A histidine on the side of a helix marks the binding site on this target, a methyltransferase from Salinispora arenicola. Beside it lie a patch of leucines and the open edge of a β-strand. The partner is a 90-residue minibinder.

Target sequence, possibly a single domain of the enzyme: MAGAVLDVYDFSGFGTVVDVGGGHGMLVRSILRANPGVRGTVYDLPHVVATVRDEVAASDLADRCQVVGGDFFVEVPEGGDAYVLKSVIHDWNDERSLTILRNVHRVMPADGRLLIVEPVVLPTRSLSPRPI

Starting binder: MSALLERALRRIAAREAGDVDAEWEVVSVELDGDGTVRVEFWNDRGGRYELAFRADDPPDPSDDDTLIYDPERQLFIAILRKSFLARLIR

Predicted starting complex, target first:
């Protein structure tokens, strides 16, 4: 997961990357390790991120990575230049997904980016249309 | 593929085909043997459009919304500007 994103996208130009629904923060922590000048935020529900704070605090990322608890259906943290939704959107219907995206849009700077990362198995061109 | 990703693909088709008012639908998303992802679109006016991109031809991130597919990891990556996102959430 993290390797694929880092292979195709250069984060070094951003000040802060926010991992929305980031779980244990594996993606943003990998981004930070590959890009020493970048700061990061792991954002997920309070009970999800409870142990992540200790892991980050004990790591070489303690001074560049913060951990924030909250509900992305309610709000997304300000201050990011790039926002990442990895394996988040595919879990929700259209209405719930739009709620998340509106919350991200509200806090994005004008020159910001949203990265959506989803596992997708694609058929070969000769196969039948994908299931609906 | 999530409903959001299909919505993003439809919006890209509308922009690239130059018909933002048409109702675009994703007909197929397929991976060719050479690593090219092909997305076929049809619209409500008889229009057709095909978007093609490769995992090993990464985009310039400066100005454009971008779709990338990593076939080895089976990951779709969309990189979207704020202005593009504004259109998606309308």
């Amino acid at each position: 997961m993290a390797g694929a994103v880092l292979d195709v996208y250069d984060f070094s130009g951003f000040g802060t990357v926010v991992d929305v629904g980031g779980g244990h923060g594996m993606l943003v922590r990998s981004i930070l390790r590959a890009n020493p000048g970048v700061r990061g935020t792991v954002y997920d529900l309070p009970h999800v991120v409870a142990t992540v704070r200790d892991e980050v605090a004990a790591s070489d990322l303690a001074d560049r990575c913060q951990v924030v608890g909250g509900d992305f259906f309610v709000e997304v943290p300000e201050g990011g230049d790039a926002y990442v939704l990895k394996s988040v959107i595919h879990d929700w219907n259209d209405e719930r997904s739009l709620t998340i995206l509106r919350n991200v849009h509200r806090v994005m700077p004008a020159d910001g980016r949203l990265l959506i990362v989803e596992p997708v198995v694609l058929p070969t061109r000769s196969l039948s249309p994908r299931p609906i | 593929m999530s409903a959001l990703l299909e919505r993003a693909l439809r919006r890209i088709a509308a922009r690239e085909a130059g018909d933002v008012d048409a109702e675009w639908e994703v007909v197929s998303v397929e991976l060719d043997g050479d690593g090219t992802v092909r997305v076929e679109f049809w619209n409500d006016r008889g229009g057709r459009y095909e978007l093609a991109f490769r995992a090993d031809d990464p985009p310039d991130p400066s100005d454009d919304d971008t779709l990338i597919y990593d076939p080895e990891r089976q990951l779709f990556i969309a990189i979207l500007r704020k202005s593009f996102l504004a259109r998606l959430i309308r």

All structures and binding outcomes here are computed predictions, and none comes from an assay.

At the start, the binder's fifth strand pairs with the target's backbone from Leu114 to Val120. Its second helix rests against the target's histidine, His105, and the neighbouring leucines, while its first strand follows the target loop from Leu122 to Arg125. Each variant is made from the best design so far, called the reference, and compared with it. Mutations are always in the binder.

## Variant 1: positions 61 and 76

Bearing aspartate in place of Pro61 and histidine in place of Phe76, the binder is predicted to bind less strongly. The loop proline lies against target Tyr9, whereas aspartate finds no lasting partner. On the fifth strand, histidine keeps the backbone pairing with target Glu118 and the contact with Val120, but the binder shifts. Both mutations bring polar groups to nonpolar contacts, so either could be responsible. The starting design remains the reference.

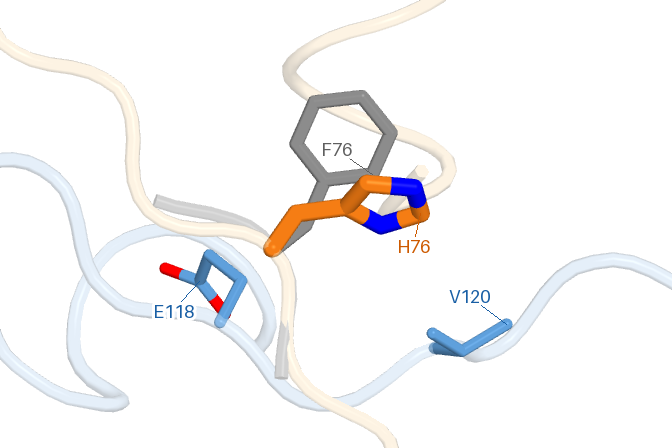
Histidine (orange) in place of Phe76 (gray), with target Glu118 and Val120 (blue). The close-ups each come from a single predicted structure, whose polar contacts are dashed; the text follows the consensus of the predictions, so the two can differ.

## Variant 2: positions 71 and 86

With valine in place of Pro71 and asparagine in place of Ala86, predicted binding improves. Loop position 71 has no steady contact with the target before or after. On the second helix, alanine simply touches target His105, while asparagine forms a hydrogen bond to it. A modest polar side chain plausibly suits the imidazole ring, although the two mutations cannot be credited separately. Both enter the reference.

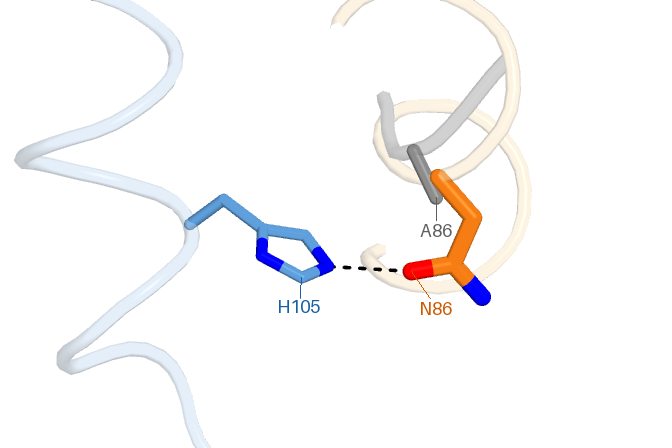
Asparagine in place of Ala86, with target His105.

## Variant 3: positions 80 and 90

Introduced into the reference, methionine in place of Leu80 and tryptophan in place of Arg90 produce a loss in computed binding. Methionine preserves the strand's backbone bond to target Leu114 and also reaches Ile116. At the binder's end, tryptophan leans on target Arg102, where arginine has no steady partner. These added contacts do not explain the loss, and both mutations are dropped.

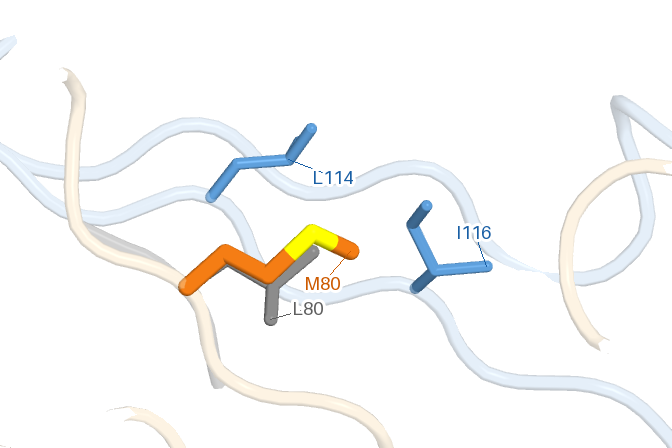
Methionine in place of Leu80, with target Leu114 and Ile116.

## Variant 4: positions 50 and 69

With lysine in place of Glu50 and phenylalanine in place of Tyr69, the modelled complex weakens sharply. Tyr69, on the fourth strand, touches target Leu122 and hydrogen-bonds to the backbone of Val120. Phenylalanine touches Val120 but has no hydroxyl for that bond, and the salt bridge from binder Arg7 to target Asp94 also disappears. Position 50 makes no steady target contact, yet its charge reversal may share the blame. Neither mutation is kept.

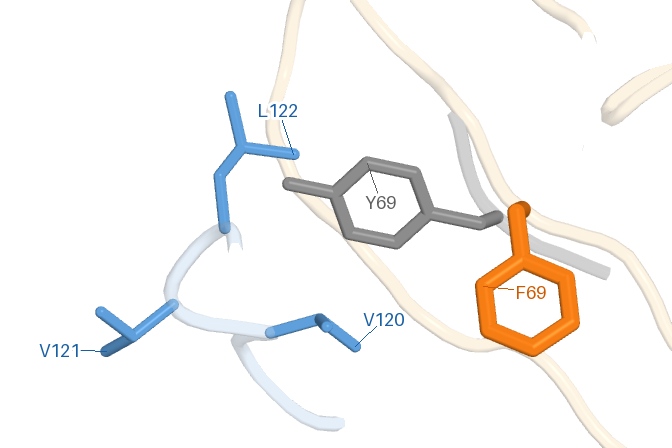
Phenylalanine in place of Tyr69, with target Val120, Val121 and Leu122.

## Variant 5: position 4

Given tyrosine in place of Leu4, the binder ends up binding worse in the prediction. This first-helix leucine fits among target Ser97, Leu101 and Ile116. Tyrosine reaches along the target helix and hydrogen-bonds to the backbone of Asp94 and Leu98, but binder Arg7 loses its contacts with those same residues, including its salt bridge. The larger ring appears to make room at a neighbour's expense, and leucine stays.

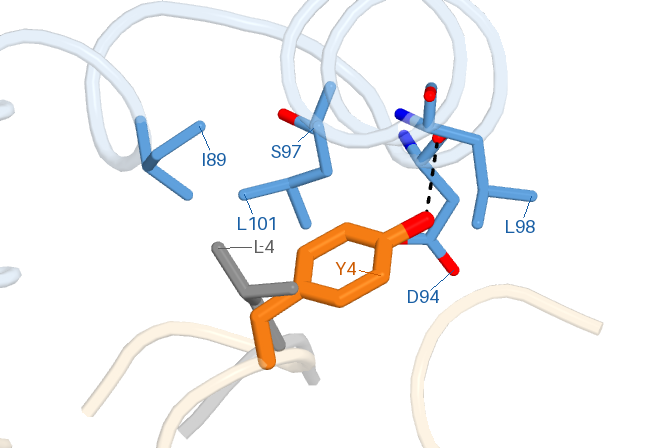
Tyrosine in place of Leu4, with the old binder laid onto the new pose and target Ile89, Asp94, Ser97, Leu98 and Leu101 drawn.

## Variant 6: positions 75 and 76

Judged against the reference, the variant with methionine in place of Leu75 and tyrosine in place of Phe76 has a far looser predicted hold. In the reference, Leu75 contacts target Met1 and Pro119, and Phe76 covers Val120. The variant cannot be placed reliably on the target, so its contacts are unknown. This part of the pairing strand may be sensitive even to conservative changes, and both are discarded.

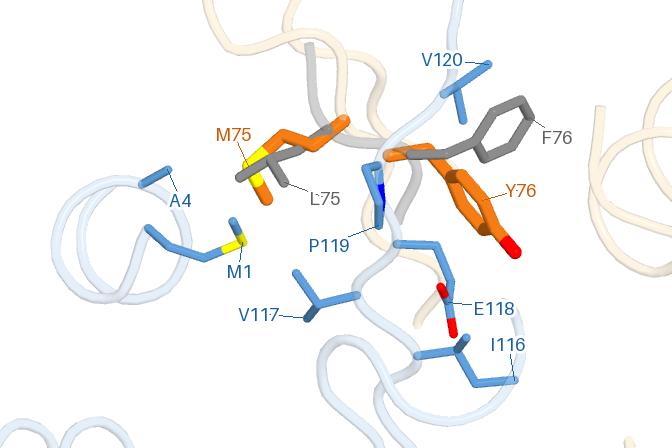
Methionine in place of Leu75 and tyrosine in place of Phe76, with target residues including Met1, Glu118, Pro119 and Val120.

## Variant 7: positions 69 and 81

Bearing threonine in place of Tyr69 and leucine in place of Arg81, the binder is expected to bind far less strongly. No trustworthy arrangement of the complex emerges. Threonine is probably too short to reach target Val120 and Leu122 as tyrosine does, while leucine replaces a long, charged side chain lying along target Arg113. Either could matter, and the reference stands.

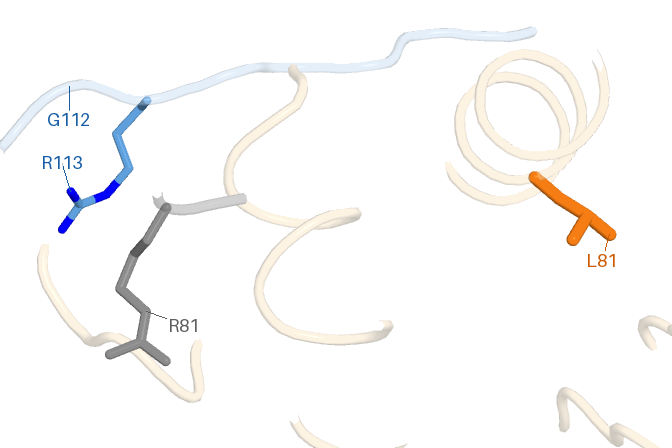
Leucine in place of Arg81, with the variant laid onto the earlier design's pose beside target Gly112 and Arg113.

## Variant 8: positions 75 and 80

With serine in place of Leu75 and proline in place of Leu80, computed binding worsens greatly. The binder's position is again uncertain, so the explanation rests on general chemistry. Proline lacks an amide hydrogen and fits strands poorly, which likely disrupts pairing with target Leu114. Serine offers little nonpolar surface to target Met1 and Pro119. Neither is carried forward.

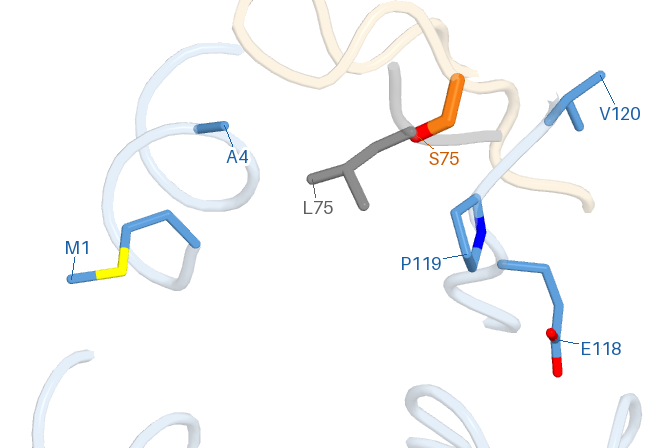
Serine in place of Leu75, with target Met1, Ala4, Glu118, Pro119 and Val120.

## Variant 9: position 86

Introduced into the reference, tyrosine in place of Asn86 produces a loss in predicted binding. The ring lies against target His105 without asparagine's hydrogen bond, and neighbouring binder Leu85 trades target Met108 for Leu101. A bulky aromatic group may sit less comfortably between the two helices. Asparagine is retained.

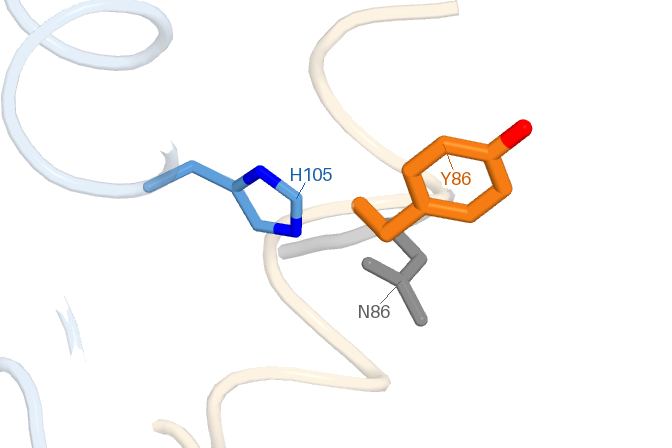
Tyrosine in place of Asn86, with target His105.

## Variant 10: position 69

Owing to methionine in place of Tyr69, the modelled complex weakens severely. Methionine still touches target Leu122 but loses the bond to the Val120 backbone. Farther off, binder Ser2 loses its hydrogen bonds to target Glu118, and binder Leu4 leaves target Leu101. This single mutation shows that position 69 matters, perhaps because a rigid ring seats the binder better than a flexible chain. Tyrosine stays.

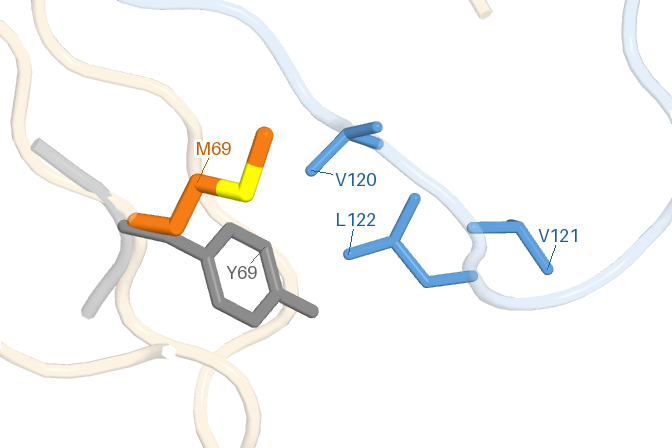
Methionine in place of Tyr69, with target Val120, Val121 and Leu122.

## Variant 11: position 15

With glutamate in place of Arg15, the binder ends up with better predicted binding. Neither side chain at this first-helix position steadily touches the target. Elsewhere, binder Asp63 gains a salt bridge to target Arg113, binder Pro59 meets target Val8, and binder Leu85 moves from target Met108 to Leu101. The effect is presumably indirect, through overall charge or a small adjustment of the fold. This variant becomes the reference.

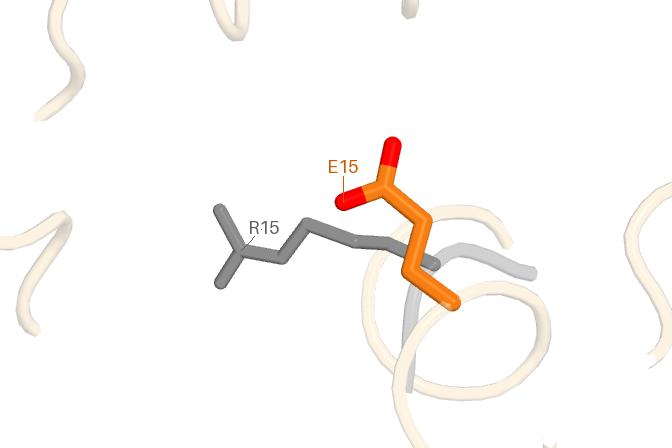
Glutamate in place of Arg15, with no target residue near enough to draw.

## Variant 12: position 86

Judged against the reference, the variant with glutamate in place of Asn86 has a computed hold that is neither clearly firmer nor looser. Glutamate stays against target His105 but makes no hydrogen bond to it. That bond therefore seems dispensable, which points to bulk or shape as tyrosine's problem here. The reference keeps asparagine.

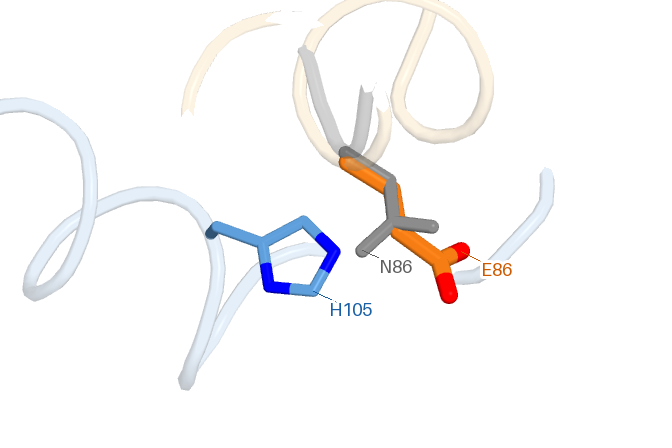
Glutamate in place of Asn86, with target His105.

## Variant 13: position 80

Bearing isoleucine in place of Leu80, the binder is predicted to bind with about the same strength. The backbone bond to target Leu114 persists, and isoleucine now nestles against that residue too. It matches leucine in size and is well suited to strands, which probably explains the tolerance. With no clear gain, leucine remains.

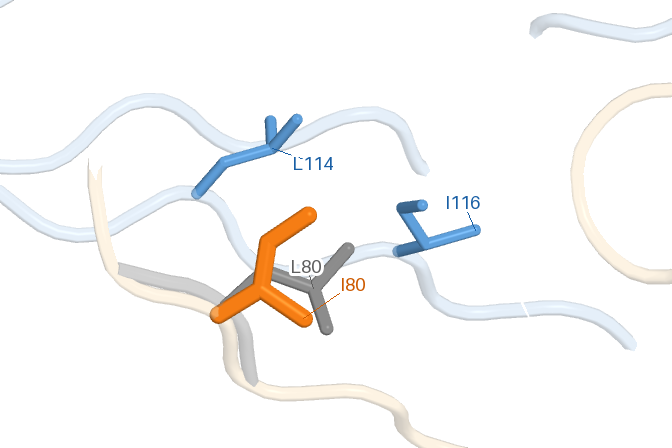
Isoleucine in place of Leu80, with target Leu114 and Ile116.

## Variant 14: positions 31 and 69

With threonine in place of Leu31 and phenylalanine in place of Tyr69, predicted binding roughly holds. On the first strand, Leu31 touches target Leu122 and pairs with the backbone of Pro123 and Arg125; threonine instead bonds to the Pro123 backbone through its side chain. Phenylalanine keeps contact with target Leu122 but loses the Val120 bond. The binder shifts, bringing its Pro61 onto target Tyr9 while its Ser2 loses the bonds to target Glu118.

Since phenylalanine also appears in the much weaker fourth variant, the cost of removing the hydroxyl seems to depend on the surrounding sequence. The reference is unchanged.

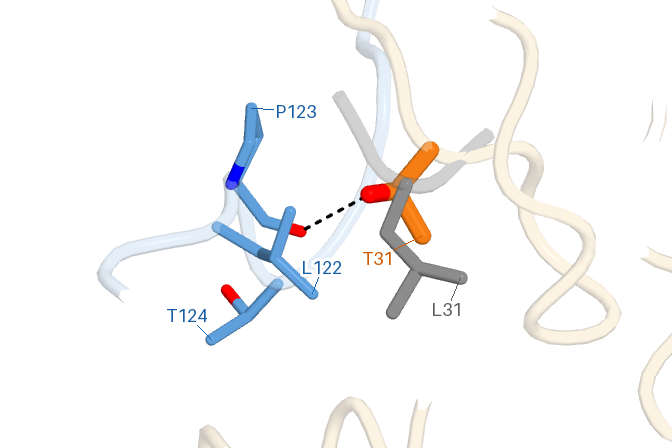
Threonine in place of Leu31, with target Leu122, Pro123 and Thr124.

## Variant 15: positions 29 and 68

Introduced into the reference, alanine in place of Val29 and phenylalanine in place of Ile68 produce a gain in computed binding. On the first strand, valine rests on target Leu122, whereas alanine only grazes it and Pro123. On the fourth, phenylalanine takes over isoleucine's contact with target Val8. The broader ring may cover that nonpolar spot better, or alanine may ease the fit against the loop. The gain comes even though binder Asn86 loses its hydrogen bond to target His105. Both mutations join the reference.

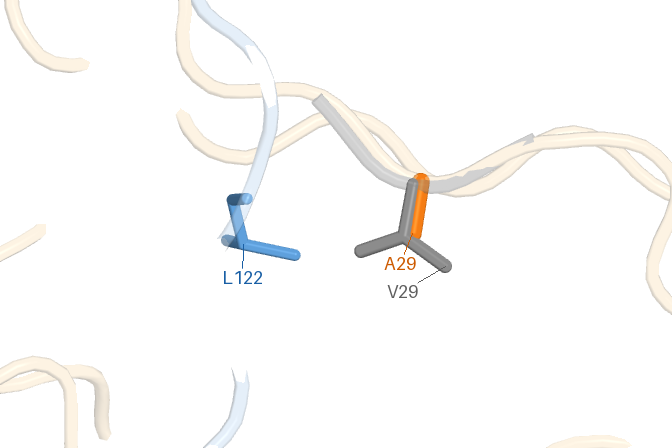
Alanine in place of Val29, with target Leu122.

## Variant 16: positions 80 and 86

With tyrosine in place of Leu80 and histidine in place of Asn86, the modelled complex weakens. Tyrosine keeps the pairing with target Leu114 and reaches Ile116, and histidine restores a hydrogen bond to target His105. However, binder Arg81 now sits close to the like charge of target Arg113. Repulsion, or crowding by either ring, may outweigh the new contacts. Both mutations are dropped.

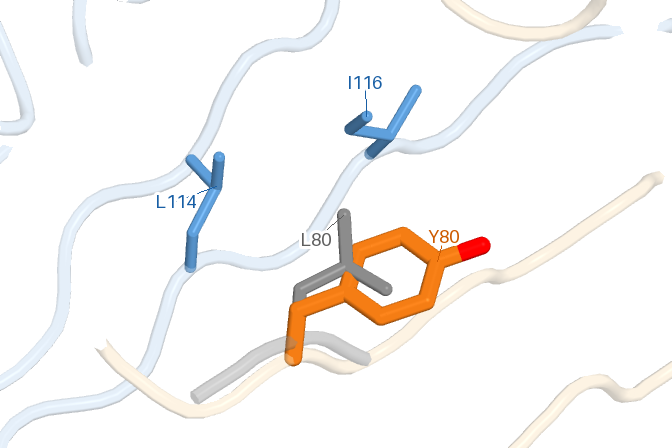
Tyrosine in place of Leu80, with target Leu114 and Ile116.

## Variant 17: position 88

Given glutamate in place of Leu88, the binder ends up with poorer predicted binding. This second-helix leucine lies against target Leu101. Glutamate gives up that contact and merely brushes target Leu98, which binder Ile89 no longer touches. A carboxylate is likely a poor match for this leucine patch, and Leu88 stays.

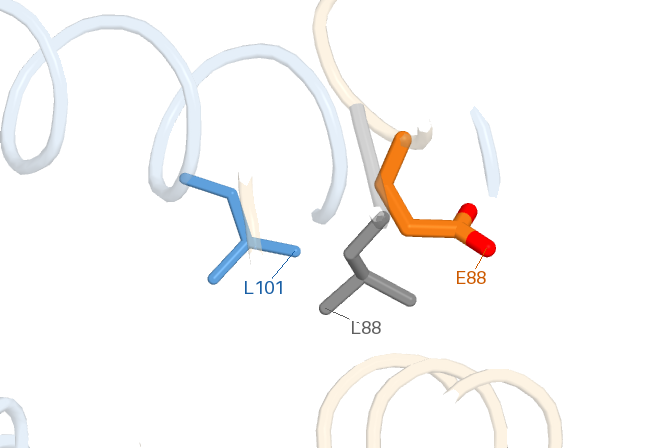
Glutamate in place of Leu88, with target Leu101.

## What the target wants

The best design is variant 15, predicted to bind far better than the start. It carries glutamate in place of Arg15, alanine in place of Val29, phenylalanine in place of Ile68, valine in place of Pro71 and asparagine in place of Ala86.

Final binder: MSALLERALRRIAAEEAGDVDAEWEVVSAELDGDGTVRVEFWNDRGGRYELAFRADDPPDPSDDDTLFYDVERQLFIAILRKSFLNRLIR

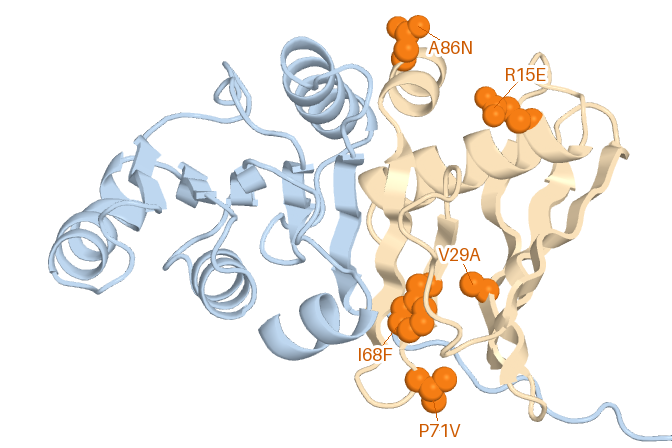
The whole final complex, with the target pale blue, the binder pale orange and side chains that differ from the start as orange spheres.

The predictions favor an intact binder strand from Gln74 to Leu80, paired with the target's strand edge, with nonpolar Leu75 and Phe76 and either leucine or isoleucine at 80. Nearby, they favor an aromatic ring at 69, most dependably tyrosine, and Phe68 together with Ala29. Against the target's leucine patch, they favor the aliphatic side chains of binder Leu4, Leu85, Leu88 and Ile89. Facing target His105, asparagine and glutamate at 86 serve about equally. Salt bridges to target Asp7, Asp94 and Arg125 border the final interface, and away from it, glutamate is preferred to arginine at binder position 15.

The predictions disfavor tyrosine at 4 or 86, methionine at 69 and glutamate at 88. Less certainly, because the mutations come in pairs, they also argue against proline, methionine or tyrosine at 80 and against disturbing 75 and 76. Several weaker variants add contacts or hydrogen bonds, so a new side chain is best judged by what happens across the whole interface.